The target is a bacterial uroporphyrinogen decarboxylase (URO-D) domain-containing protein.

Target sequence: MTKLTPIERVKRFFNREPVDKMPFFTGMGMVLFPAISKLGYKFPTIHRNAERLAYSGVESARMFNLDSVVIPYDMCWESEALGNKISLYEDSADILYPTIPTKKWQELSQVDITQHDIDHIMDKYPMNLIPKAIKIAKKEAPELALGAWQLGPFTQCGQTIELDKVLKAVFKERKRVEDILDKFSDMIINIGKALIDAGADFITLREPGVAADLLSPKTFKDLIQPRLTRILKAWRSPKVLHICGSTDPIAEMMWEVVKDSGAQAISFDIKNNLLESRKKLGNDAIILGNYDVFKLPCAEETTVEQAIEGIKKNVDSSVDAVWPGCDLWPAIKSENFKAMEKTAREYKTGPTPAVGRL

Starting minibinder: VKNIPPDKLIERADDIIEVAEEELPDEDSLQWLIKSSAELIKKAAKAVKKGEMSREELNALVEKRAELIDFIAPESAVAQRFVYAMRN

Computed backbone of the complex, before any changes:
């Protein structure tokens, strides 16, 4: 096989075409503190600056031989665009992500997402920074795959309304929840289209709020599955479904979303049994995941050998590529993470079930 | 939330799962929430026994789940049994 560039490898991977080696990448925000330190940035200053967003991702990918850059990194963008005040912590030297100290809406009856919001959310701060950052990263590192992502409608609802009230409303005010989720879904469709048009090479839909320890499989089927399917169907491929948290009870329904929407792959968190998922989903499923985002790369007690062993177990769980189980903690130990990358690309098991090797 | 011994929490979680299965319909969203919360507390209690989780983390989890279930279904006898058993 001729040596593939990172972007060629990722594109072939999602098209089910043979690749030269396992891609090492993610569809979730990836920024690594050694790269931020090299750039001389304070970590909190990278989140609302288009150049710093882009260069942080590119340097992270180059320093650690990643196949992708994935922008942005925090989960407060859409909430801020809808009028939530956020805390950025830009004066701190610590690794701090933006937070939402007070949610805009205290009751579901107060939710007001207008057609104007849906149509124009990408035209204004802060959302307009993301397309700018994508274009900068594409120009700086055209050899890397550019990933974008969006939170699903249930999670975004919980970012703007107290989650316990949303969960109660699932039981007591189901129709109101449905109407609100439909409006968020329309907005998410438009945002994802704009990120793809700005140059994203693949997009991931992320819905951590629907993990099975909060929502029953029946509630997922009735309330969540149709809306995730509609969103993914509206986006151009390649597209991925990822749900952080416990999802073993809904894994087959997640795969139905992928199949019914024309998405390419499914990604799982550390809490899930990937071998059982492979058995349930079959050999045609492109399965991504699910290494421990803190224990392997970051924890002081984890040796390089333990990080290597963890990745070998991840590959042996019949994945098509290793992805982090959720957002990676940025304070990785460089020696561990470099060994994880090398192991993921070189460690062989039997044939990859969905995507071949040349 | 009281410092209930981990083995006692495990026992109570098993009892509540059984009660939820008996008293609430199959596929019911409240049945699922109560059972999954009890299973989560069981797992946490086992982790505390192994020294893999702190007592404070276990208590926080128990209180978070009890508050949620009490808020969602204050009228449910099964929910209130969960809330009482896990807090006391």
């Amino acid at each position: 096989m001729t040596k593939l560039t990172p972007i060629e490898r990722v594109k072939r991977f999602f098209n089910r075409e043979p690749v030269d080696k396992m891609p090492f990448f993610t569809g979730m925000g990836m920024v690594l503190f050694p790269a931020i330190s090299k750039l001389g940035y304070k970590f909190p200053t990278i989140h609302r600056n288009a150049e710093r967003l882009a260069y942080s991702g590119v340097e992270s990918a180059r320093m650690f031989n990643l196949d992708s850059v994935v922008i942005p990194y925090d989960m407060c963008w859409e909430s801020e665009a809808l009028g939530n005040k956020i805390s950025l912590y830009e004066d701190s030297a610590d690794i701090l992500y933006p937070t939402i100290p007070t949610k805009k809406w205290q009751e579901l009856s107060q939710v007001d997402i207008t057609q104007h919001d849906i149509d124009h959310i990408m035209d204004k701060y802060p959302m307009n920074l993301i397309p700018k950052a994508i274009k900068i990263a594409k120009k700086e590192a055209p050899e890397l795959a550019l990933g974008a992502w969006q939170l699903g409608p249930f999670t975004q609802c919980g970012q703007t309304i107290e989650l316990d009230k949303v969960l109660k409303a699932v039981f007591k005010e189901r129709k109101r929840v449905e109407d609100i989720l439909d409006k968020f879904s329309d907005m998410i469709i438009n945002i994802g289209k704009a990120l793809i048009d700005a140059g994203a090479d693949f997009i991931t839909l992320r819905e951590p709020g629907v993990a099975a320890d909060l929502l029953s499989p029946k509630t997922f089927k009735d309330l969540i599955q149709p809306r995730l399917t509609r969103i993914l169907k509206a986006w151009r491929s390649p597209k991925v479904l990822h749900i952080c948290g416990s999802t073993d009870p809904i894994a087959e329904m997640m795969w139905e979303v992928v199949k019914d929407s024309g998405a390419q792959a499914i990604s799982f968190d550390i809490k899930n049994n990937l071998l059982e998922s492979r058995k349930k989903l079959g050999n045609d499923a492109i399965i991504l995941g699910n290494y421990d985002v803190f224990k392997l790369p970051c924890a002081e007690e984890t040796t390089v050998e333990q990080a290597i062993e963890g990745i070998k177990k991840n590959v042996d769980s019949s994945v098509d590529a290793v992805w982090p189980g959720c957002d990676l903690w940025p304070a990785i130990k460089s020696e561990n993470f470099k060994a994880m990358e090398k192991t993921a690309r070189e460690y062989k098991t039997g044939p990859t079930p969905a995507v071949g090797r040349l | 939330v009281k410092n209930i011994p981990p083995d006692k929490l495990i026992e109570r979680a098993d009892d509540i799962i059984e009660v939820a299965e008996e008293e609430l319909p199959d596929e019911d969203s409240l049945q699922w929430l109560i059972k999954s919360s009890a299973e989560l507390i069981k797992k946490a209690a086992k982790a505390v026994k192994k020294g893999e989780m702190s007592r404070e983390e276990l208590n926080a989890l128990v209180e978070k789940r009890a508050e949620l279930i009490d808020f969602i279904a204050p009228e449910s006898a099964v929910a209130q049994r969960f809330v009482y058993a896990m807090r006391n």

All structures and binding outcomes here are computed predictions, not measurements.

## Variant 1: L68I/E75S

What's the verdict on L68I/E75S? Strongly unfavourable, with much weaker predicted binding. In the starting binder, L68 in helix 3 rests against the target's D164 and L167, while the loop residue E75 forms a salt bridge with target K172. The variant cannot be placed reliably on the target. Isoleucine changes the branching and serine removes a charge, so either could be responsible. The starting design remains the baseline.

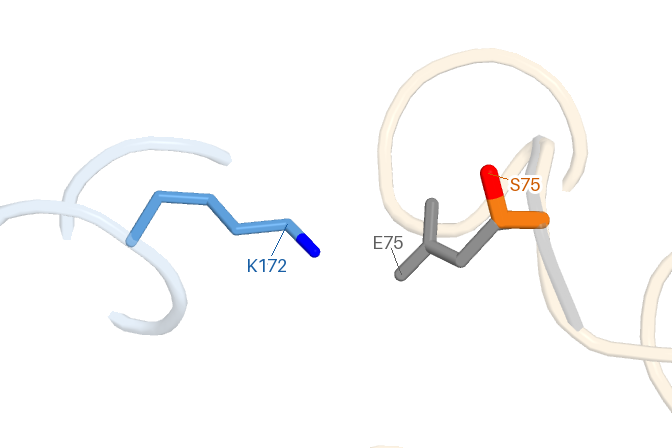
E75S near target K172, with the variant laid onto the earlier pose, the old side chain in gray, the new one in orange and the target residue in blue. Here and below, any dashes link polar atoms that lie close in one sampled model; the text counts only contacts that most of the models share.

## Variant 2: S29Q/F71Y

After S29Q/F71Y, how well does this binder bind? Better than before, the prediction says. In helix 2, S29 touches target F171 and hydrogen-bonds to T219. The longer glutamine keeps these contacts, reaches target L215, and adds hydrogen bonds to the S216 side chain and the L214 and S216 backbone. Nearby, binder E27, W32 and L33 gain contacts with target K218, L215 and L214, respectively.

In helix 3, Y71 does what F71 did, lying against target D164, K165 and K168 and bonding to K168 through its own backbone. The contacts point to Q29, but neither mutation is tested alone. Both enter the baseline.

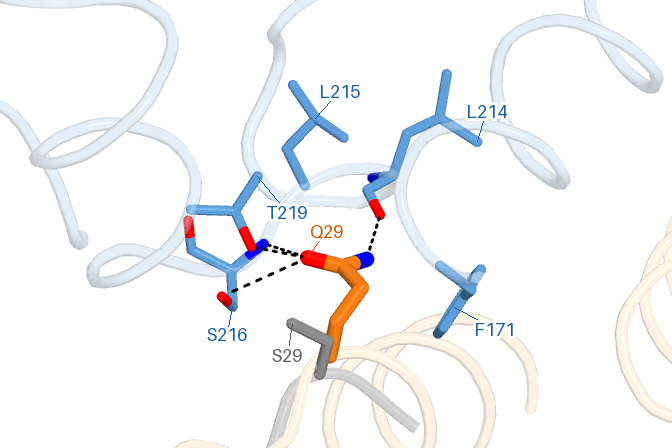
S29Q with target F171, L214, L215, S216 and T219.

## Variant 3: L68Y

Could L68Y weaken the interaction with the target? Yes, it is predicted to weaken it greatly. The helix 3 leucine fits against target D164 and L167, whereas tyrosine yields no dependable binding arrangement. The space probably cannot take a large ring. The baseline keeps L68.

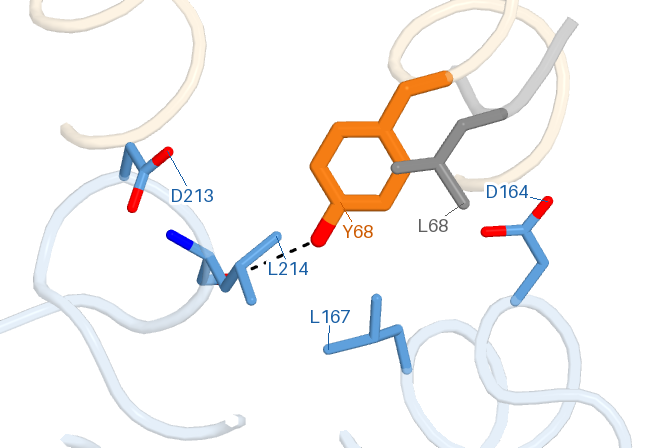
L68Y with target D164, L167, D213 and L214.

## Variant 4: E75W

Does E75W disrupt the binder's association with the target? Yes, the modelled association is severely disrupted. Tryptophan is bulky and uncharged, so it cannot reproduce the loop's salt bridge to target K172, and the binder's placement becomes uncertain. E75 stays.

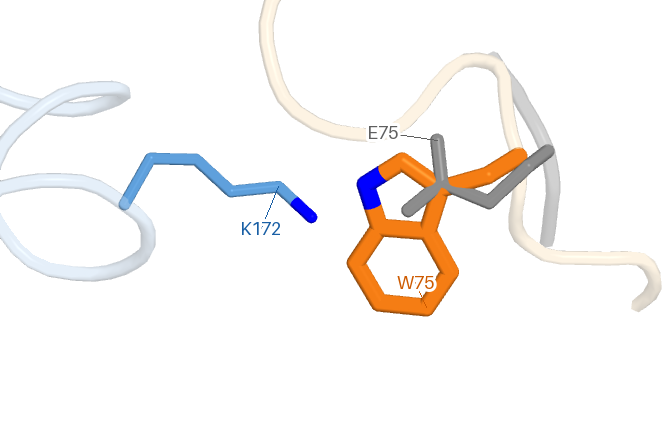
E75W beside target K172.

## Variant 5: E27K

Is binding preserved, improved, or reduced following E27K? It is predicted to be roughly preserved. The loop glutamate leans on target K218, while lysine only grazes S216 and K218. Since even a charge reversal matters little, this contact seems peripheral. The baseline retains E27.

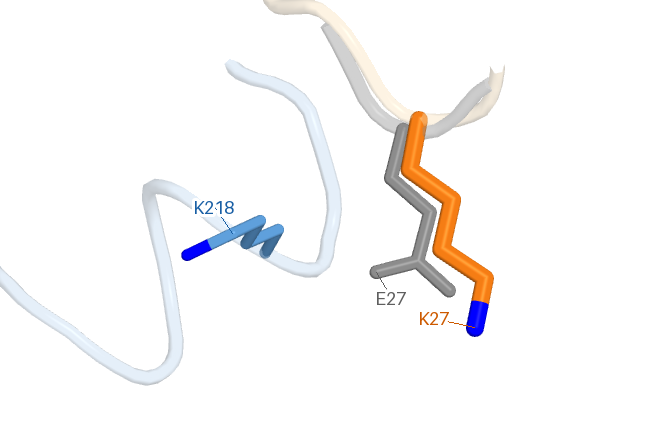
E27K beside target K218.

## Variant 6: L30Q

How does L30Q alter the way the binder recognises the target? Predicted recognition worsens. Both side chains touch target F171 from helix 2, but a polar amide is probably a poorer partner for that ring than leucine. The salt bridge between binder E75 and target K172 also disappears. L30 stays.

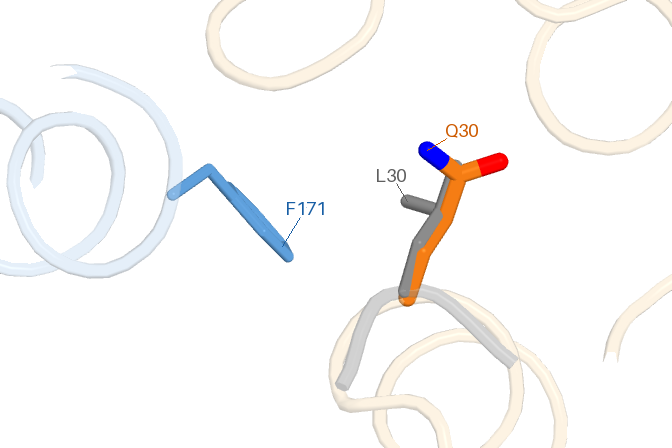
L30Q beside target F171.

## Variant 7: L30E/Y71Q

What's the verdict on L30E/Y71Q? Unfavourable, with weaker binding expected. E30 still meets target F171, placing a charge beside a nonpolar ring. Q71 only brushes target D164 and K168, giving up the tyrosine's broad packing and backbone hydrogen bond. Binder E75 again loses its salt bridge. Either mutation could contribute, and neither is kept.

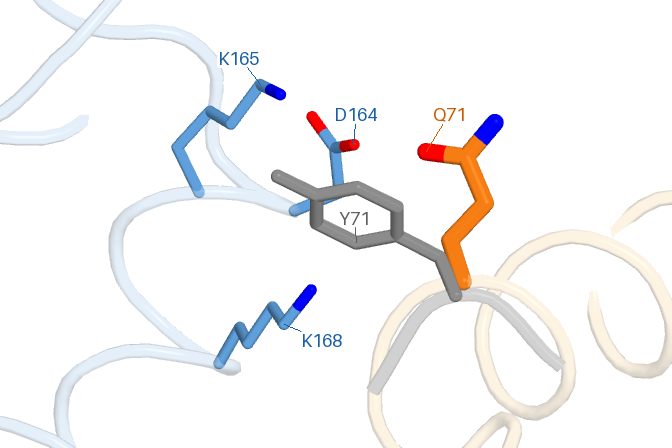
Y71Q with target D164, K165 and K168.

## Variant 8: S36Y

After S36Y, how well does this binder bind? It is expected to bind better than the baseline. The helix 2 serine touches target D213 and hydrogen-bonds to its backbone. Tyrosine instead lies across target A212 and D213 and reaches S246 with a hydrogen bond. The added surface and reach appear to outweigh the costs, which include binder W32 losing its packing against target A212 and its bond to the L215 backbone. Y36 joins the baseline.

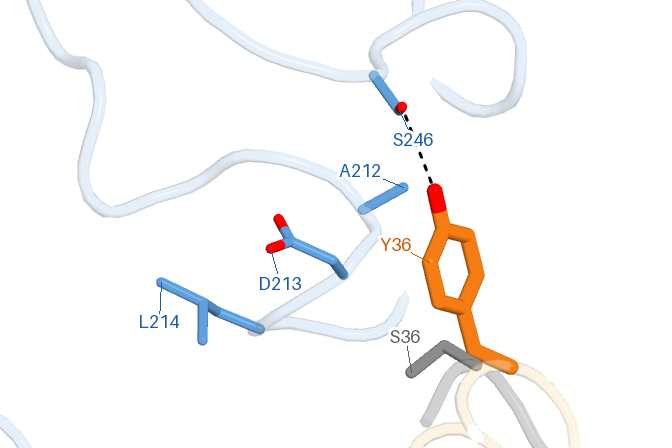
S36Y with target A212, D213, L214 and S246.

## Variant 9: R65Y

Could R65Y weaken the interaction? Yes, the predicted loss is large. From helix 3, R65 forms a salt bridge with target D213 and a hydrogen bond to its backbone. With tyrosine, no convincing complex emerges, which suggests that this acidic site needs arginine's positive charge and flexible reach. R65 stays.

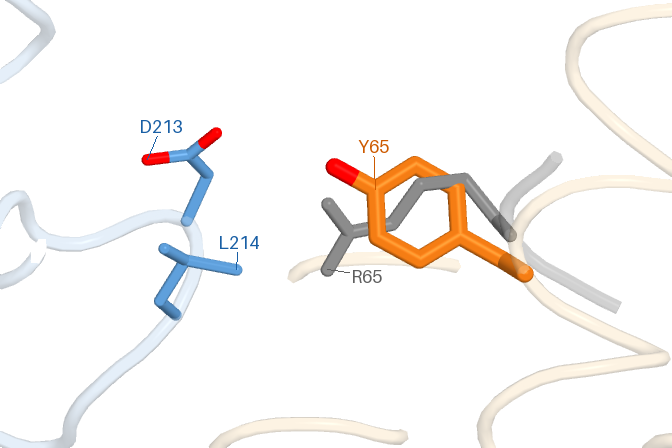
R65Y with target D213 and L214.

## Variant 10: W32R/Y36H

Does W32R/Y36H disrupt association with the target? Yes, and severely, according to the prediction. In helix 2, W32 covers target S216, P217 and P249 and bonds to the A212 backbone, while Y36 spans target A212, D213 and S246. The variant has no trustworthy fit. Arginine lacks tryptophan's broad ring and histidine lacks tyrosine's reach, but their effects cannot be separated here. The baseline is unchanged.

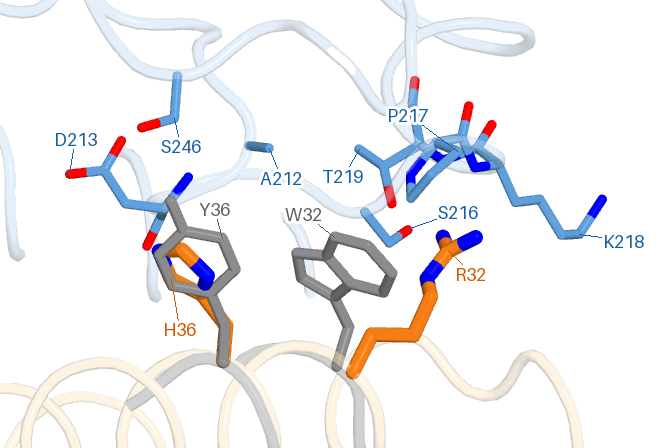
W32R/Y36H laid onto the earlier pose, with target residues including A212, D213, S216, P217 and S246.

## Variant 11: Q29V

Is binding preserved, improved, or reduced following Q29V? Predicted binding is sharply reduced. Q29 hydrogen-bonds to target L214, S216 and T219, and with valine the binder's position is unresolved. A short nonpolar side chain cannot supply that network, which probably explains the loss. Q29 stays.

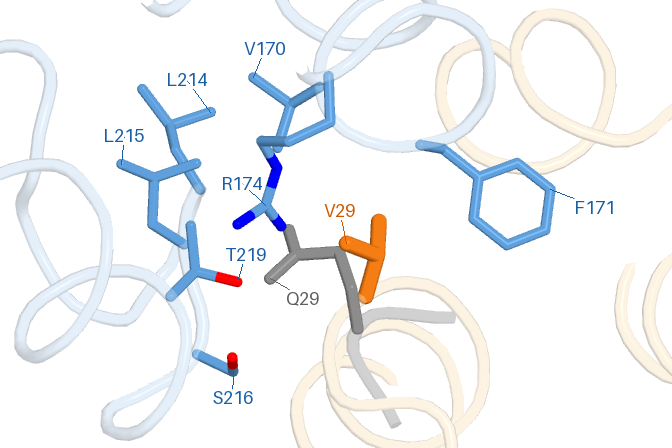
Q29V with target residues including F171, L214, L215, S216 and T219.

## Variant 12: E75L

How does E75L alter recognition of the target? Modelled recognition becomes far worse. The salt bridge to target K172 is gone, and leucine finds no lasting contact in its place. As with tryptophan, the missing negative charge is a plausible cause. It may not be the whole story, since the L30 variants lose the same bridge at a smaller cost. The baseline keeps E75.

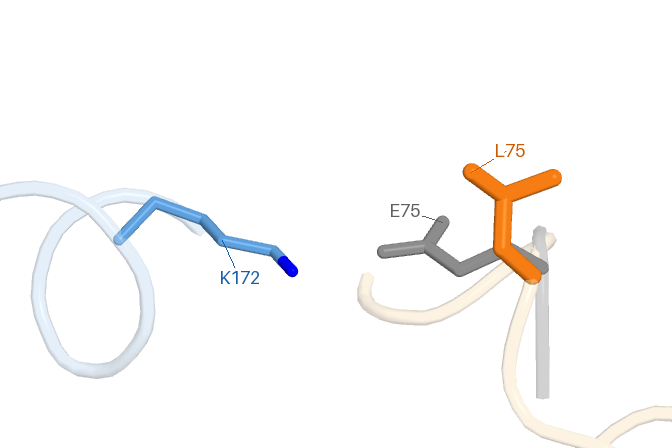
E75L beside target K172.

## Variant 13: L33E

What's the verdict on L33E? Very unfavourable, with far weaker computed binding. L33 in helix 2 nestles against target F171 and L214. Glutamate keeps the F171 contact and hydrogen-bonds to target S216 and T219, but the binder shifts. Its W32 and Y36 gain contacts, while Q29 loses its packing against target L215 and its bonds to the L214 and S216 backbone. The new hydrogen bonds apparently cannot repay the lost hydrophobic fit and the disturbance to Q29. L33 stays.

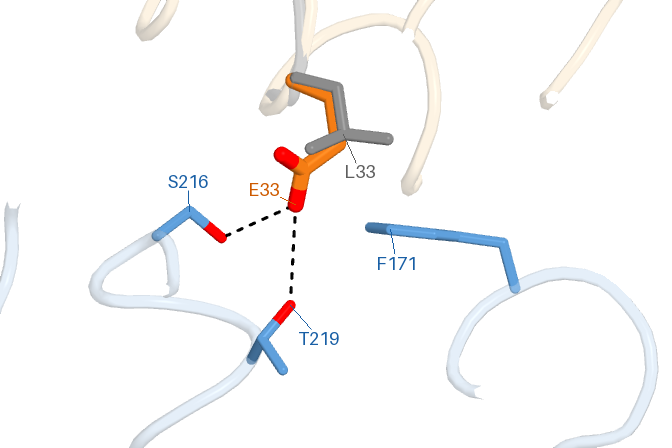
L33E with target F171, S216 and T219, the old binder laid onto the new pose.

## Variant 14: P25K

After P25K, how well does this binder bind? It is predicted to bind better than before. Neither residue makes a persistent target contact from this loop position, so direct contacts don't explain the gain. Nearby, binder D28 gains a hydrogen bond to target S216, and binder W32 regains its bond to the L215 backbone. Removing the rigid proline may let the start of helix 2 settle differently. K25 is carried forward.

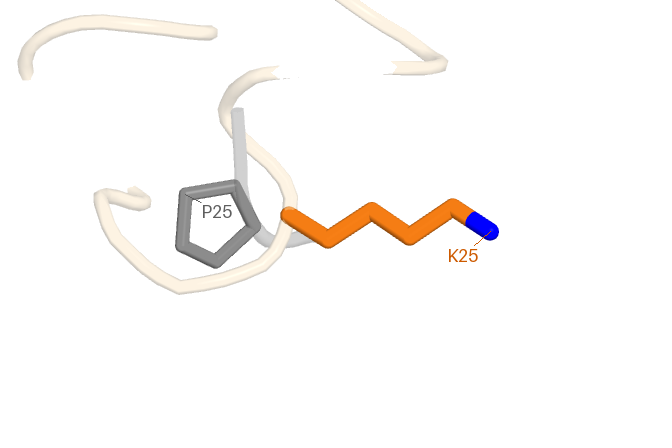
P25K, with no target residue close enough to be drawn.

## The final design

The best design carries P25K/S29Q/S36Y/F71Y. It is predicted to bind far better than the starting binder, and its interface is modelled with confidence.

Final sequence: VKNIPPDKLIERADDIIEVAEEELKDEDQLQWLIKYSAELIKKAAKAVKKGEMSREELNALVEKRAELIDYIAPESAVAQRFVYAMRN

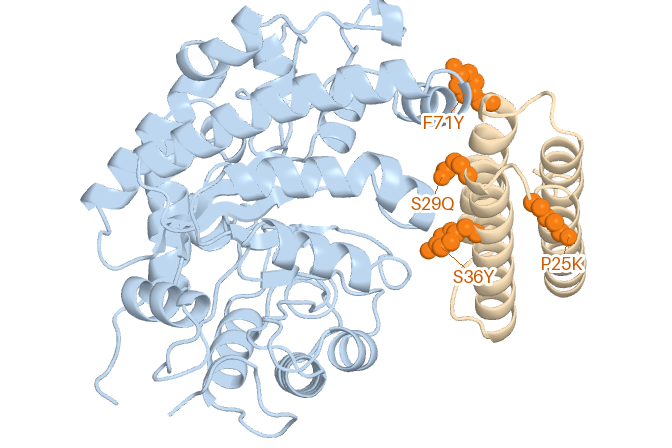
The whole final complex, with the target in pale blue, the binder in pale orange and the P25K/S29Q/S36Y/F71Y side chains as orange spheres.

## What this target wants

On binder helix 2, the predictions favour glutamine at 29 to hydrogen-bond with target L214, S216 and T219, supported by leucines at 30 and 33 against target F171 and L214. Large aromatics suit the neighbouring surface: tyrosine at 36 reaches target S246, and tryptophan at 32, though never changed alone, covers target P217 and P249.

Along helix 3 and the following loop, they favour complementary charges, with R65 facing target D213 and E75 facing target K172. Between these, leucine at 68, an aromatic ring at 71 and the untested I72 lie against the target helix spanning D164 to F171.

The predictions argue against removing either charge pair, putting a bulky ring at 68 or valine at 29, and making 30 or 33 polar, even when new hydrogen bonds result. The binder loop before helix 2 looks more open to change, with lysine tolerated at 27 and favoured over proline at 25.